The target is small ribosomal subunit protein uS9.

Target sequence: MAENQNYGTGRRKSSSARVFIKPGSGKIVINQRELDVYFGRETSRMIVRQPLELVELTDKLDLYVTVKGGGISGQAGAIRHGITRALIEYDETLRPALRAAGFVTRDARRVERKKIGLHKARRRPQYSKR

Starting antibody Fv, numbered sequentially along each chain: VH: QVQLQESGPGLVKPSETLSLTCTVSGFSVSNADLHWVRQAPGKGLEWLGVINPLEITLYNTPFTSRLTISVDTSKNQFSLKLSSVTAADTAVYYCARIDDWYISHWGQGTLVTVSS VL: EIVLTQSPDFQSVTPKEKVTITCRASQSVYDNLHWYQQKPDQSPKLLIKHATTLDSGIPSRFSGSGSGTDFTLTINSLEAEDAATYYCQQFDRFTLTFGQGTKLEIK

Co-folded model of the target and the binder:
């Protein structure tokens, strides 16, 4: 009984994103606008595309995204996080690559720091897991 | 200004398909995430599923094999079909719109009774 | 699935008292936890969005608090019209879920 579905949410700073994915042709819609219209900065567009490019699904999925709060960079990060979590629901075998790239977690703030203990809180979130 | 209104038969026989339509006004069905929620008499709220502007659906786990949500943009409506119903599907059915992560607008609800 | 567990299921309350309802999530939902009021034979009505923000037109006696997994709805001076069933709701991950509801009745 397939209950995993193609939905994930992401957060970065004060930004939050909801991401739905389906098989498609690479369409990315954010707040009712195309990716290139929504983000004027190329760096923000690149951040959004990163998880799809990493797993080689850029031209194979359509994405419907809503995002709120924060600034442009926070929103791009929240969207990347949401895409990553939705991709893992889409295909769990993608988790190792996405985790290794640091896309799975927004930032550990609790027990992970305690169990790592030997390093300061400034350690890079890229190694974080979820 | 934003309004949602459920319509459909109030009585459905067991094993048949429950069909409901939600007519919306004050916005286009192509511009919002649209949901169905139900409430059995005397019970709590149960989310059924969502359809978004790209017609991507997400269904609550118990309903994935029986539920279809679809949209008709020309009539500014979206619909619910729930197949193979039983008495357990007797409920008030609500259509709803979500803004962000919360339900901002609810329909009035329509009671559907599943009975022989 | 994220399960939301409300407490209590039912409470008989006196006007003017402070009433507290809790909602616990099985996983963190950050601040994506929302509260609804449902009076008999009515559709639910949004009270509090994002854990703490009152919806437009909601009386200030209602307040919300919490983040992560533990959330609280507070009615600081109960009025008779507040007799209703209250639900928490999340849509942070997986599917949308509601708490089982908390019914408040006036003594």
């Amino acid at each position: 009984m397939a209950e995993n579905q193609n939905y994930g949410t992401g957060r970065r700073k004060s930004s939050s994103a909801r991401v739905f994915i389906k098989p498609g042709s690479g369409k990315i819609v954010i707040n009712q606008r195309e990716l290139d219209v929504y983000f004027g900065r190329e760096t923000s567009r690149m951040i959004v595309r990163q998880p799809l490019e990493l797993v080689e699904l850029t031209d194979k999925l359509d994405l419907y995204v809503t995002v709120k709060g924060g600034g442009i960079s926070g929103q791009a990060g929240a969207i990347r996080h949401g895409i990553t979590r939705a991709l893992i629901e889409y295909d769990e075998t993608l988790r190792p690559a996405l985790r290794a790239a640091g896309f799975v977690t927004r930032d550990a703030r609790r027990v992970e720091r305690k169990k790592i203990g030997l390093h300061k809180a400034r350690r890079r979130p890229q190694y974080s897991k979820r | 200004q934003v309004q949602l209104q459920e319509s459909g038969p109030g009585l459905v026989k067991p094993s048949e398909t429950l069909s409901l339509t939600c007519t919306v006004s004050g916005f286009s069905v192509s511009n919002a995430d649209l949901h169905w929620v139900r409430q059995a008499p005397g019970k709590g709220l149960e989310w059924l599923g969502v359809i978004n502007p790209l017609e991507i659906t997400l269904y609550n786990t118990p309903f994935t094999s029986r539920l279809t949500i679809s949209v008709d943009t020309s009539k500014n409506q979206f619909s619910l079909k729930l197949s193979s119903v039983t008495a357990a599907d007797t409920a008030v059915y609500y259509c709803a719109r979500i803004d962000d992560w919360y339900i901002s607008h609810w329909g009035q609800g329509t009671l559907v009774t599943v009975s022989s | 699935e994220i399960v939301l567990t409300q407490s209590p299921d039912f409470q008989s309350v006196t006007p003017k008292e402070k009433v507290t309802i809790t909602c616990r999530a099985s996983q963190s939902v950050y601040d994506n936890l929302h509260w609804y009021q449902q009076k008999p034979d009515q559709s639910p009505k949004l009270l509090i969005k994002h854990a703490t923000t009152l919806d437009s037109g909601i009386p200030s006696r209602f307040s919300g608090s919490g983040s992560g997994t533990d959330f609280t709805l507070t009615i600081n001076s109960l009025e008779a019209e507040d007799a209703a069933t209250y639900y928490c709701q999340q849509f942070d991950r997986f599917t949308l879920t509601f708490g089982q509801g908390t019914k408040l009745e006036i003594k």

All structures and binding effects here come from a computer model, not from measurement.

Problem 1. Heavy-chain Pro53 rests against target Tyr64, and light-chain Asp92 hydrogen-bonds to target Thr9 through both backbone and side chain. What does heavy-chain P53A + light-chain D92R do?

Solution. Computed binding goes down sharply, and the starting Fv remains the working design. The mutant has no reliable pose. Alanine may loosen a loop that proline stiffened, and arginine may be repelled by this basic target.

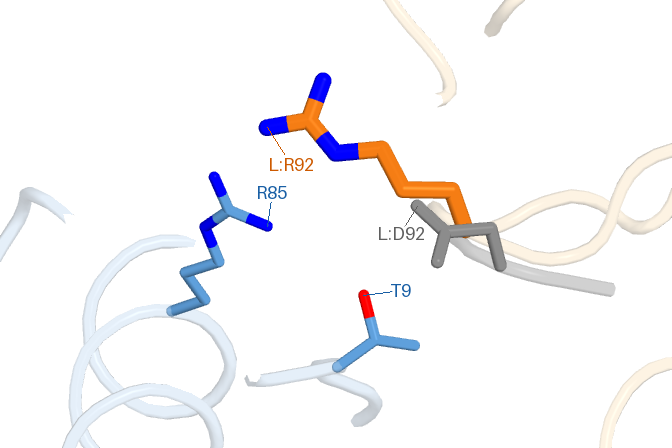
Light-chain D92R near target Thr9 and Arg85, with the old side chain gray, the new one orange and target residues blue. Each close-up shows one of several predicted models, with close polar atoms joined by dashes; the text goes by what most predictions agree on, which may be fewer bonds.

Problem 2. Light-chain Tyr30 lies against target Arg11 and Arg106, while light-chain Arg93 sits near the like charge of target Arg85. How does light-chain Y30L + R93N fare?

Solution. The predicted effect is strongly negative. The model cannot place the mutant with confidence, so contacts do not explain why removing an apparent repulsion fails to help this pair.

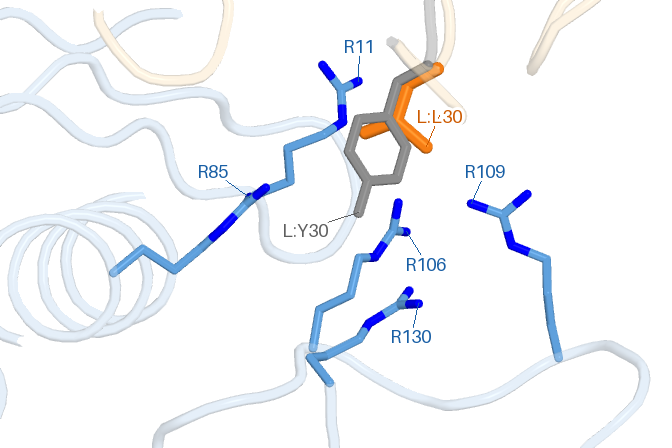
Light-chain Y30L, overlaid on the working design's pose, with target Arg11 and Arg106.

Problem 3. Light-chain Asn32 and His50 only graze target Arg11 and Lys68, respectively. What follows from light-chain N32W + H50Q?

Solution. Predicted affinity is much lower, and no dependable pose emerges. Tryptophan may be too bulky for this spot, though its effect cannot be separated from the loss of histidine.

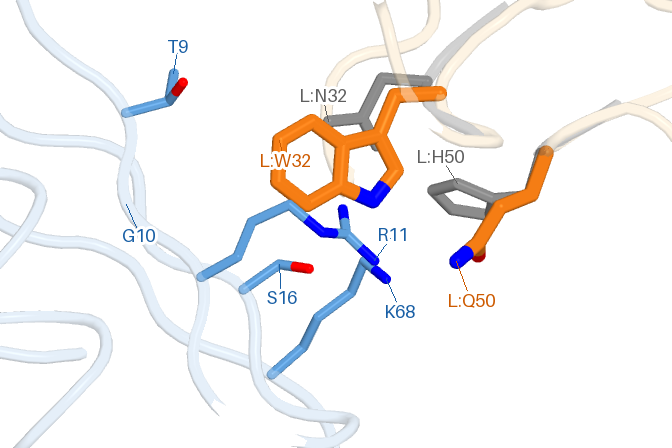
Light-chain N32W + H50Q, overlaid on the working design's pose, with target Arg11 and Lys68.

Problem 4. Heavy-chain Leu58 contacts target Gln5, Tyr7 and Phe20, and light-chain Asp31 forms a salt bridge with target Arg11. What happens with heavy-chain L58Y + light-chain D31F?

Solution. Computed binding goes down. The tyrosine keeps leucine's partners and adds a hydrogen bond to target Glu89, but the phenylalanine merely brushes target Arg11 and Ser16. The lost salt bridge probably outweighs the added bond.

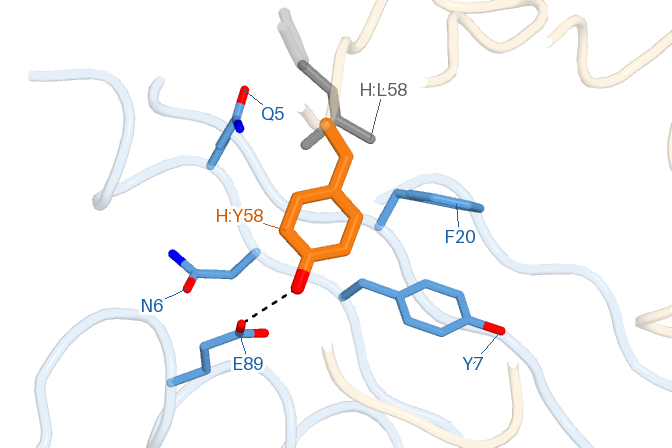
Heavy-chain L58Y with target Gln5, Tyr7, Phe20 and Glu89.

Problem 5. Heavy-chain Pro53 touches target Tyr64, and light-chain Arg93 is close to target Arg85. What is the effect of heavy-chain P53E + light-chain R93M?

Solution. This mutant has far lower predicted affinity and an uncertain placement. Both positions have appeared in earlier unfavorable pairs, so either substitution could be responsible.

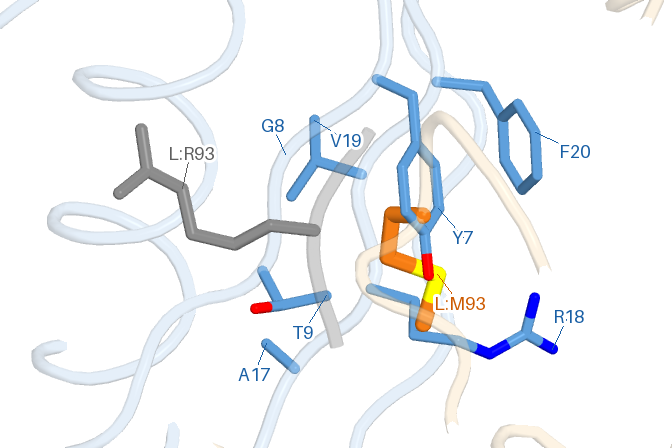
Light-chain R93M, overlaid on the working design's pose, with target Tyr7, Thr9 and Arg18.

Problem 6. Heavy-chain Trp101 spreads across target Thr9, Ser16, Ala17, Arg18 and Lys68, while heavy-chain Leu58 meets target Gln5, Tyr7 and Phe20. How does heavy-chain L58F + W101Q compare?

Solution. Computed binding goes down steeply, leaving no trustworthy pose. Glutamine probably cannot cover the target's strands as the broad indole ring does, although the larger residue at heavy-chain position 58 may also contribute.

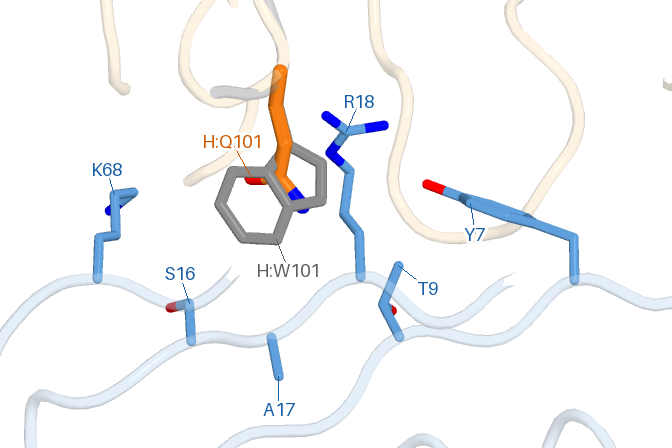
Heavy-chain W101Q, overlaid on the working design's pose, with target Thr9, Ser16, Arg18 and Lys68.

Problem 7. Light-chain Thr95 has no steady partner, unlike heavy-chain Leu58 beside target Gln5, Tyr7 and Phe20. What comes of heavy-chain L58N + light-chain T95N?

Solution. The predicted effect is negative. The pose shifts, heavy-chain Asn58 touches only target Asn4, and light-chain Asn95 stays unengaged. Losing hydrophobic contact with the aromatic rings may cost more than is gained elsewhere, including a salt bridge from light-chain Asp92 to target Arg11.

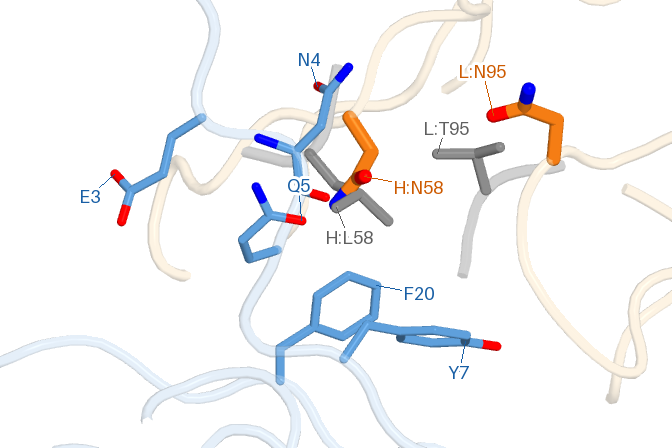
Heavy-chain L58N + light-chain T95N with target Asn4, Gln5, Tyr7 and Phe20.

Problem 8. Heavy-chain Ile56 leans on target Phe20 and Lys22, and light-chain Asp92 hydrogen-bonds to target Thr9. What does heavy-chain I56V + light-chain D92I do?

Solution. Predicted affinity is far lower, and the model settles on no convincing complex. Valine offers less packing surface and isoleucine has no side-chain hydrogen bond to give, so both may contribute.

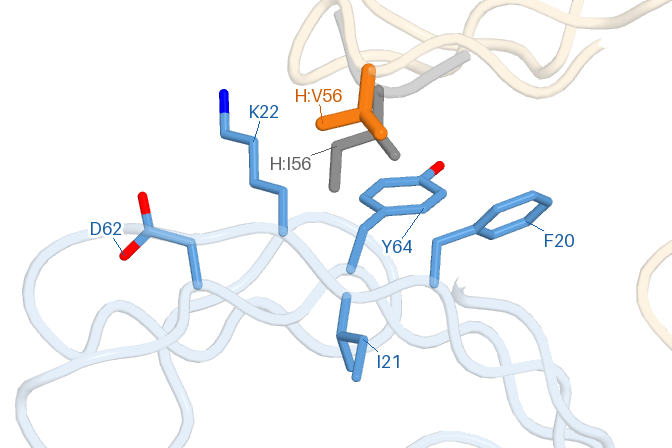
Heavy-chain I56V, overlaid on the working design's pose, with target Phe20 and Lys22.

Problem 9. Heavy-chain Tyr59 makes a backbone hydrogen bond to target Gln5, and light-chain Asp92 bonds to target Thr9. How does heavy-chain Y59N + light-chain D92L fare?

Solution. A large negative effect is predicted, with no secure pose to inspect. Backbone bonds can survive a side-chain change, so the cause may be altered loop shape or the missing aspartate.

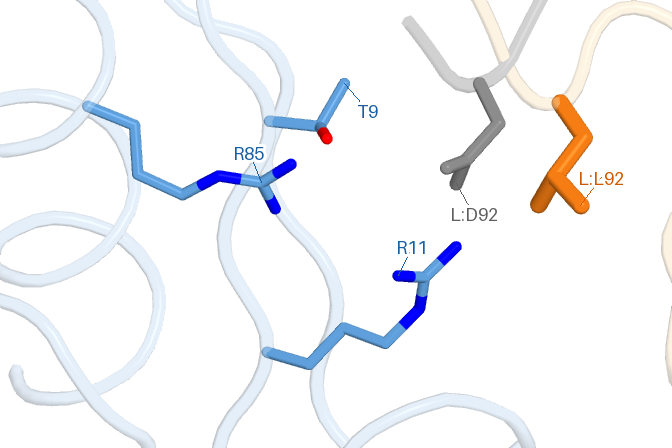
Light-chain D92L with target Thr9, Arg11 and Arg85.

Problem 10. Heavy-chain Ile98 makes no consistent target contact, while light-chain Asp92 engages target Thr9. What happens with heavy-chain I98L + light-chain D92W?

Solution. Computed binding is about unchanged, so the starting Fv is still the working design. The leucine grazes target Arg18. The tryptophan makes backbone hydrogen bonds to target Tyr7 and Thr9 and lies against Thr9, Arg11 and Ser16. That broad contact may compensate for the lost carboxylate.

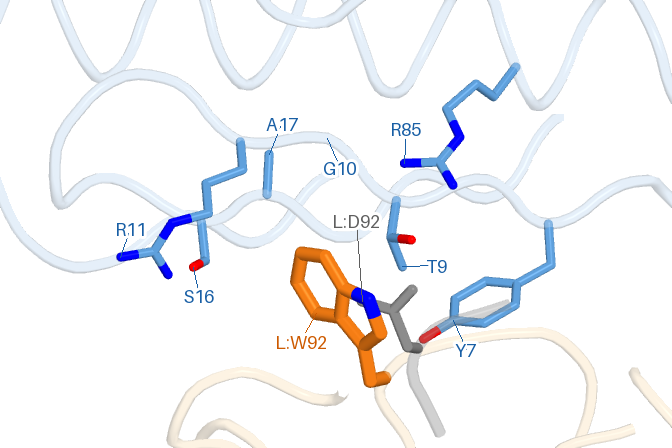
Light-chain D92W with target Tyr7, Thr9, Arg11 and Ser16.

Problem 11. Heavy-chain Asp33 forms a salt bridge with target Arg18 and a hydrogen bond to target Tyr64. Light-chain Phe91 meets target Tyr7 through packing and a backbone hydrogen bond. What follows from heavy-chain D33K + light-chain F91S?

Solution. Predicted affinity is much lower, and the mutant cannot be placed reliably. The charge reversal is a plausible cause, since lysine would face the positive charge of target Arg18.

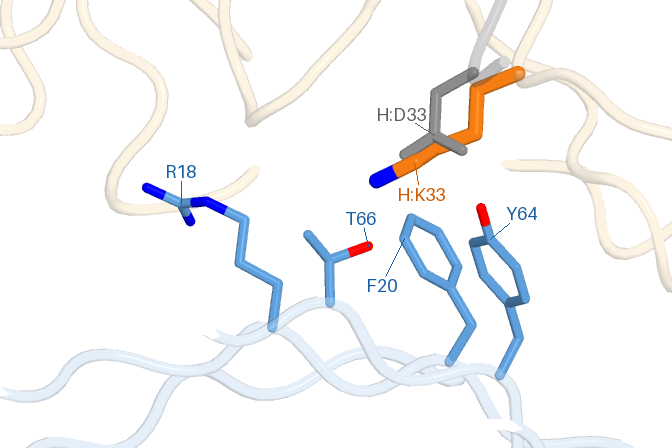
Heavy-chain D33K with target Arg18, Phe20, Tyr64 and Thr66.

Problem 12. Heavy-chain Asp100 makes a backbone hydrogen bond to target Arg18, and light-chain Phe91 sits against target Tyr7. What is the effect of heavy-chain D100N + light-chain F91S?

Solution. Computed binding goes up greatly, and this mutant becomes the working design. The pose shifts: heavy-chain Asn100 has no steady contact, and light-chain Ser91 now makes a backbone hydrogen bond to target Arg18. Light-chain Phe94 also reaches that arginine, light-chain Asp92 forms a salt bridge with target Arg11, and light-chain Asn32 hydrogen-bonds to target Lys68.

The small serine may let the Fv reseat, but neither substitution can be credited alone. Because the previous mutant shared F91S, its poor result more likely reflects heavy-chain D33K.

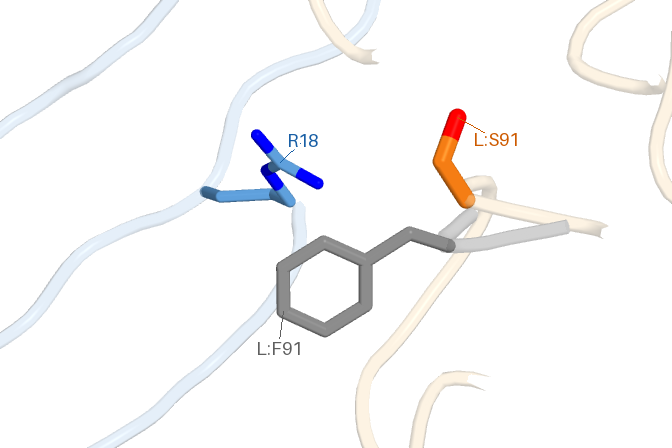
Light-chain F91S with target Arg18, the earlier binder overlaid on the mutant's pose.

Problem 13. In this working design, heavy-chain Ile98 lacks a steady partner. Light-chain Phe94 touches target Tyr7, Arg18 and Phe20, with a backbone hydrogen bond to Tyr7. How does heavy-chain I98E + light-chain F94Y compare?

Solution. The predicted effect is positive, and both substitutions join the working design. The glutamate forms a salt bridge with target Arg18, while the tyrosine keeps phenylalanine's contacts. Heavy-chain Trp101 gains a hydrogen bond to target Thr66, and heavy-chain Asn31 loses its backbone bond to target Gln32. The new charge pair is a plausible reason, though it is not tested alone.

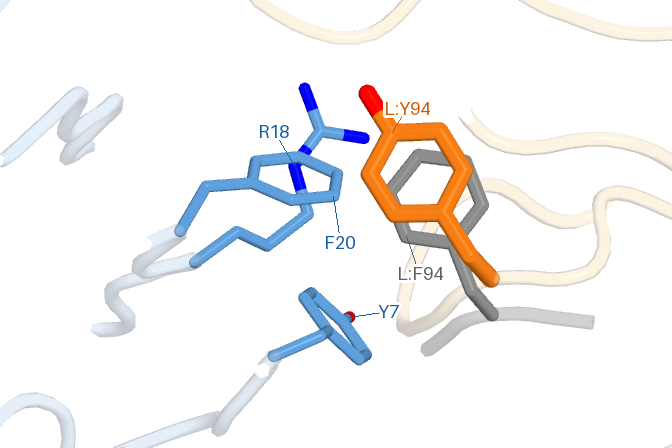
Light-chain F94Y with target Tyr7, Arg18 and Phe20.

Problem 14. Heavy-chain Asn52 touches target Tyr64, while light-chain Tyr30 rests on target Arg11 and hydrogen-bonds to target Arg106. What does heavy-chain N52M + light-chain Y30D do?

Solution. Predicted affinity stays about level, and the working design is kept. The methionine contacts target Phe20 and Tyr64, but heavy-chain Leu54 loses Tyr64. The aspartate trades tyrosine's contacts for a salt bridge with target Arg11. Gains and losses appear to cancel.

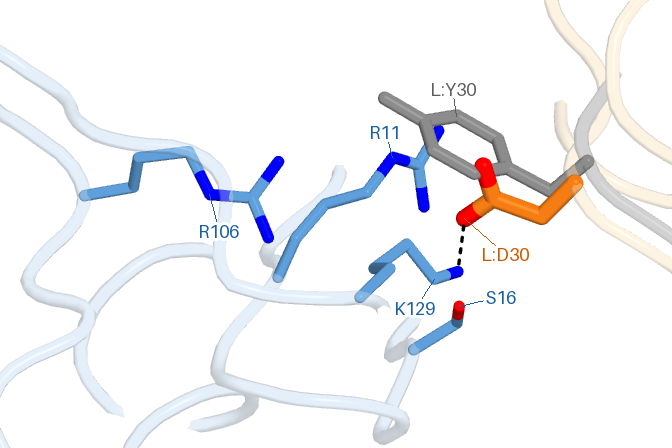
Light-chain Y30D with target Arg11, Ser16 and Arg106.

Problem 15. Heavy-chain Asn52 lies against target Tyr64, and light-chain Arg93 now sits near the like charge of target Arg11. What comes of heavy-chain N52L + light-chain R93G?

Solution. Computed binding hardly moves, so neither substitution is carried forward. The leucine keeps target Tyr64, and the glycine skims target Arg18. Relief of the repulsion and new contacts with target Gln32 may be offset as heavy-chain Leu54 leaves target Tyr64 and heavy-chain Trp101 loses its hydrogen bond to target Thr66.

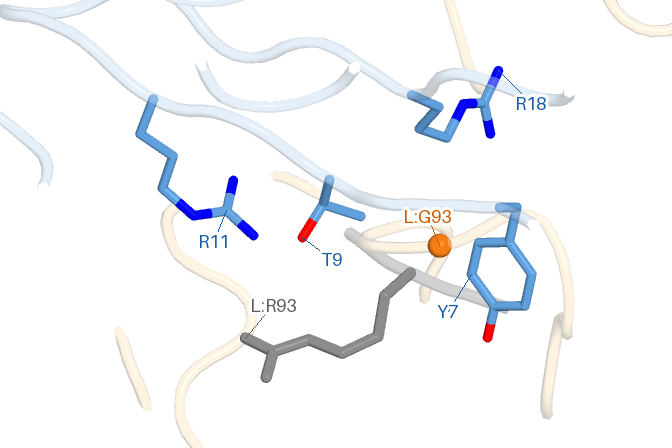
Light-chain R93G with target Tyr7, Thr9, Arg11 and Arg18.

The best design overall is the mutant of Problem 13, carrying heavy-chain I98E + D100N and light-chain F91S + F94Y. Its predicted affinity is far higher than that of the starting Fv, and its interface is modelled with confidence.

Final sequence: VH: QVQLQESGPGLVKPSETLSLTCTVSGFSVSNADLHWVRQAPGKGLEWLGVINPLEITLYNTPFTSRLTISVDTSKNQFSLKLSSVTAADTAVYYCAREDNWYISHWGQGTLVTVSS VL: EIVLTQSPDFQSVTPKEKVTITCRASQSVYDNLHWYQQKPDQSPKLLIKHATTLDSGIPSRFSGSGSGTDFTLTINSLEAEDAATYYCQQSDRYTLTFGQGTKLEIK

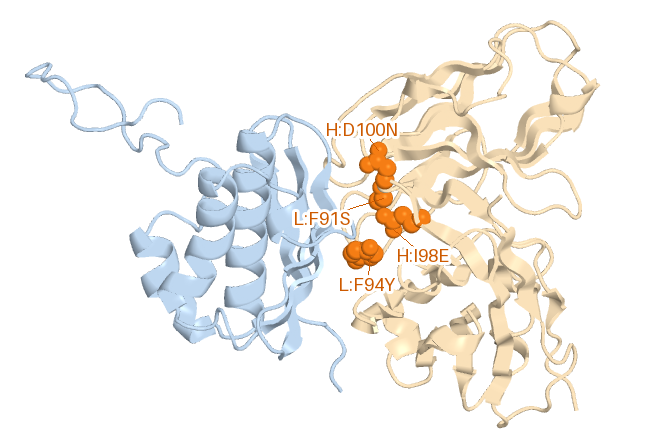
The whole final complex, with the target pale blue, the binder pale orange and side chains that differ from the start as orange spheres.

The predictions favor acidic and polar groups facing this target's basic residues. Target Arg18 takes a salt bridge from heavy-chain Glu98 and a backbone hydrogen bond from the small light-chain Ser91, introduced alongside neutral heavy-chain Asn100. Target Arg11 pairs with light-chain Asp92, and target Lys68 with light-chain Asp31 and Asn32.

Across the target's strands, they favor aromatic and hydrophobic side chains. Heavy-chain Trp101 covers target Ser16 to Arg18, Thr66 and Lys68, and light-chain Tyr94 meets target Tyr7, Arg18 and Phe20. Heavy-chain Pro53, Leu54, Ile56 and Leu58 line the patch around target Phe20 and Tyr64. Heavy-chain position 52 and light-chain positions 30, 92 and 93 tolerate some substitutions, depending on context.

Since every mutant carries paired substitutions, the warnings are inferences. The predictions argue against a positive charge at heavy-chain position 33, removing light-chain Asp31, adding bulk at light-chain position 32, replacing heavy-chain Pro53 or Trp101, and thinning the hydrophobic contact with target Phe20.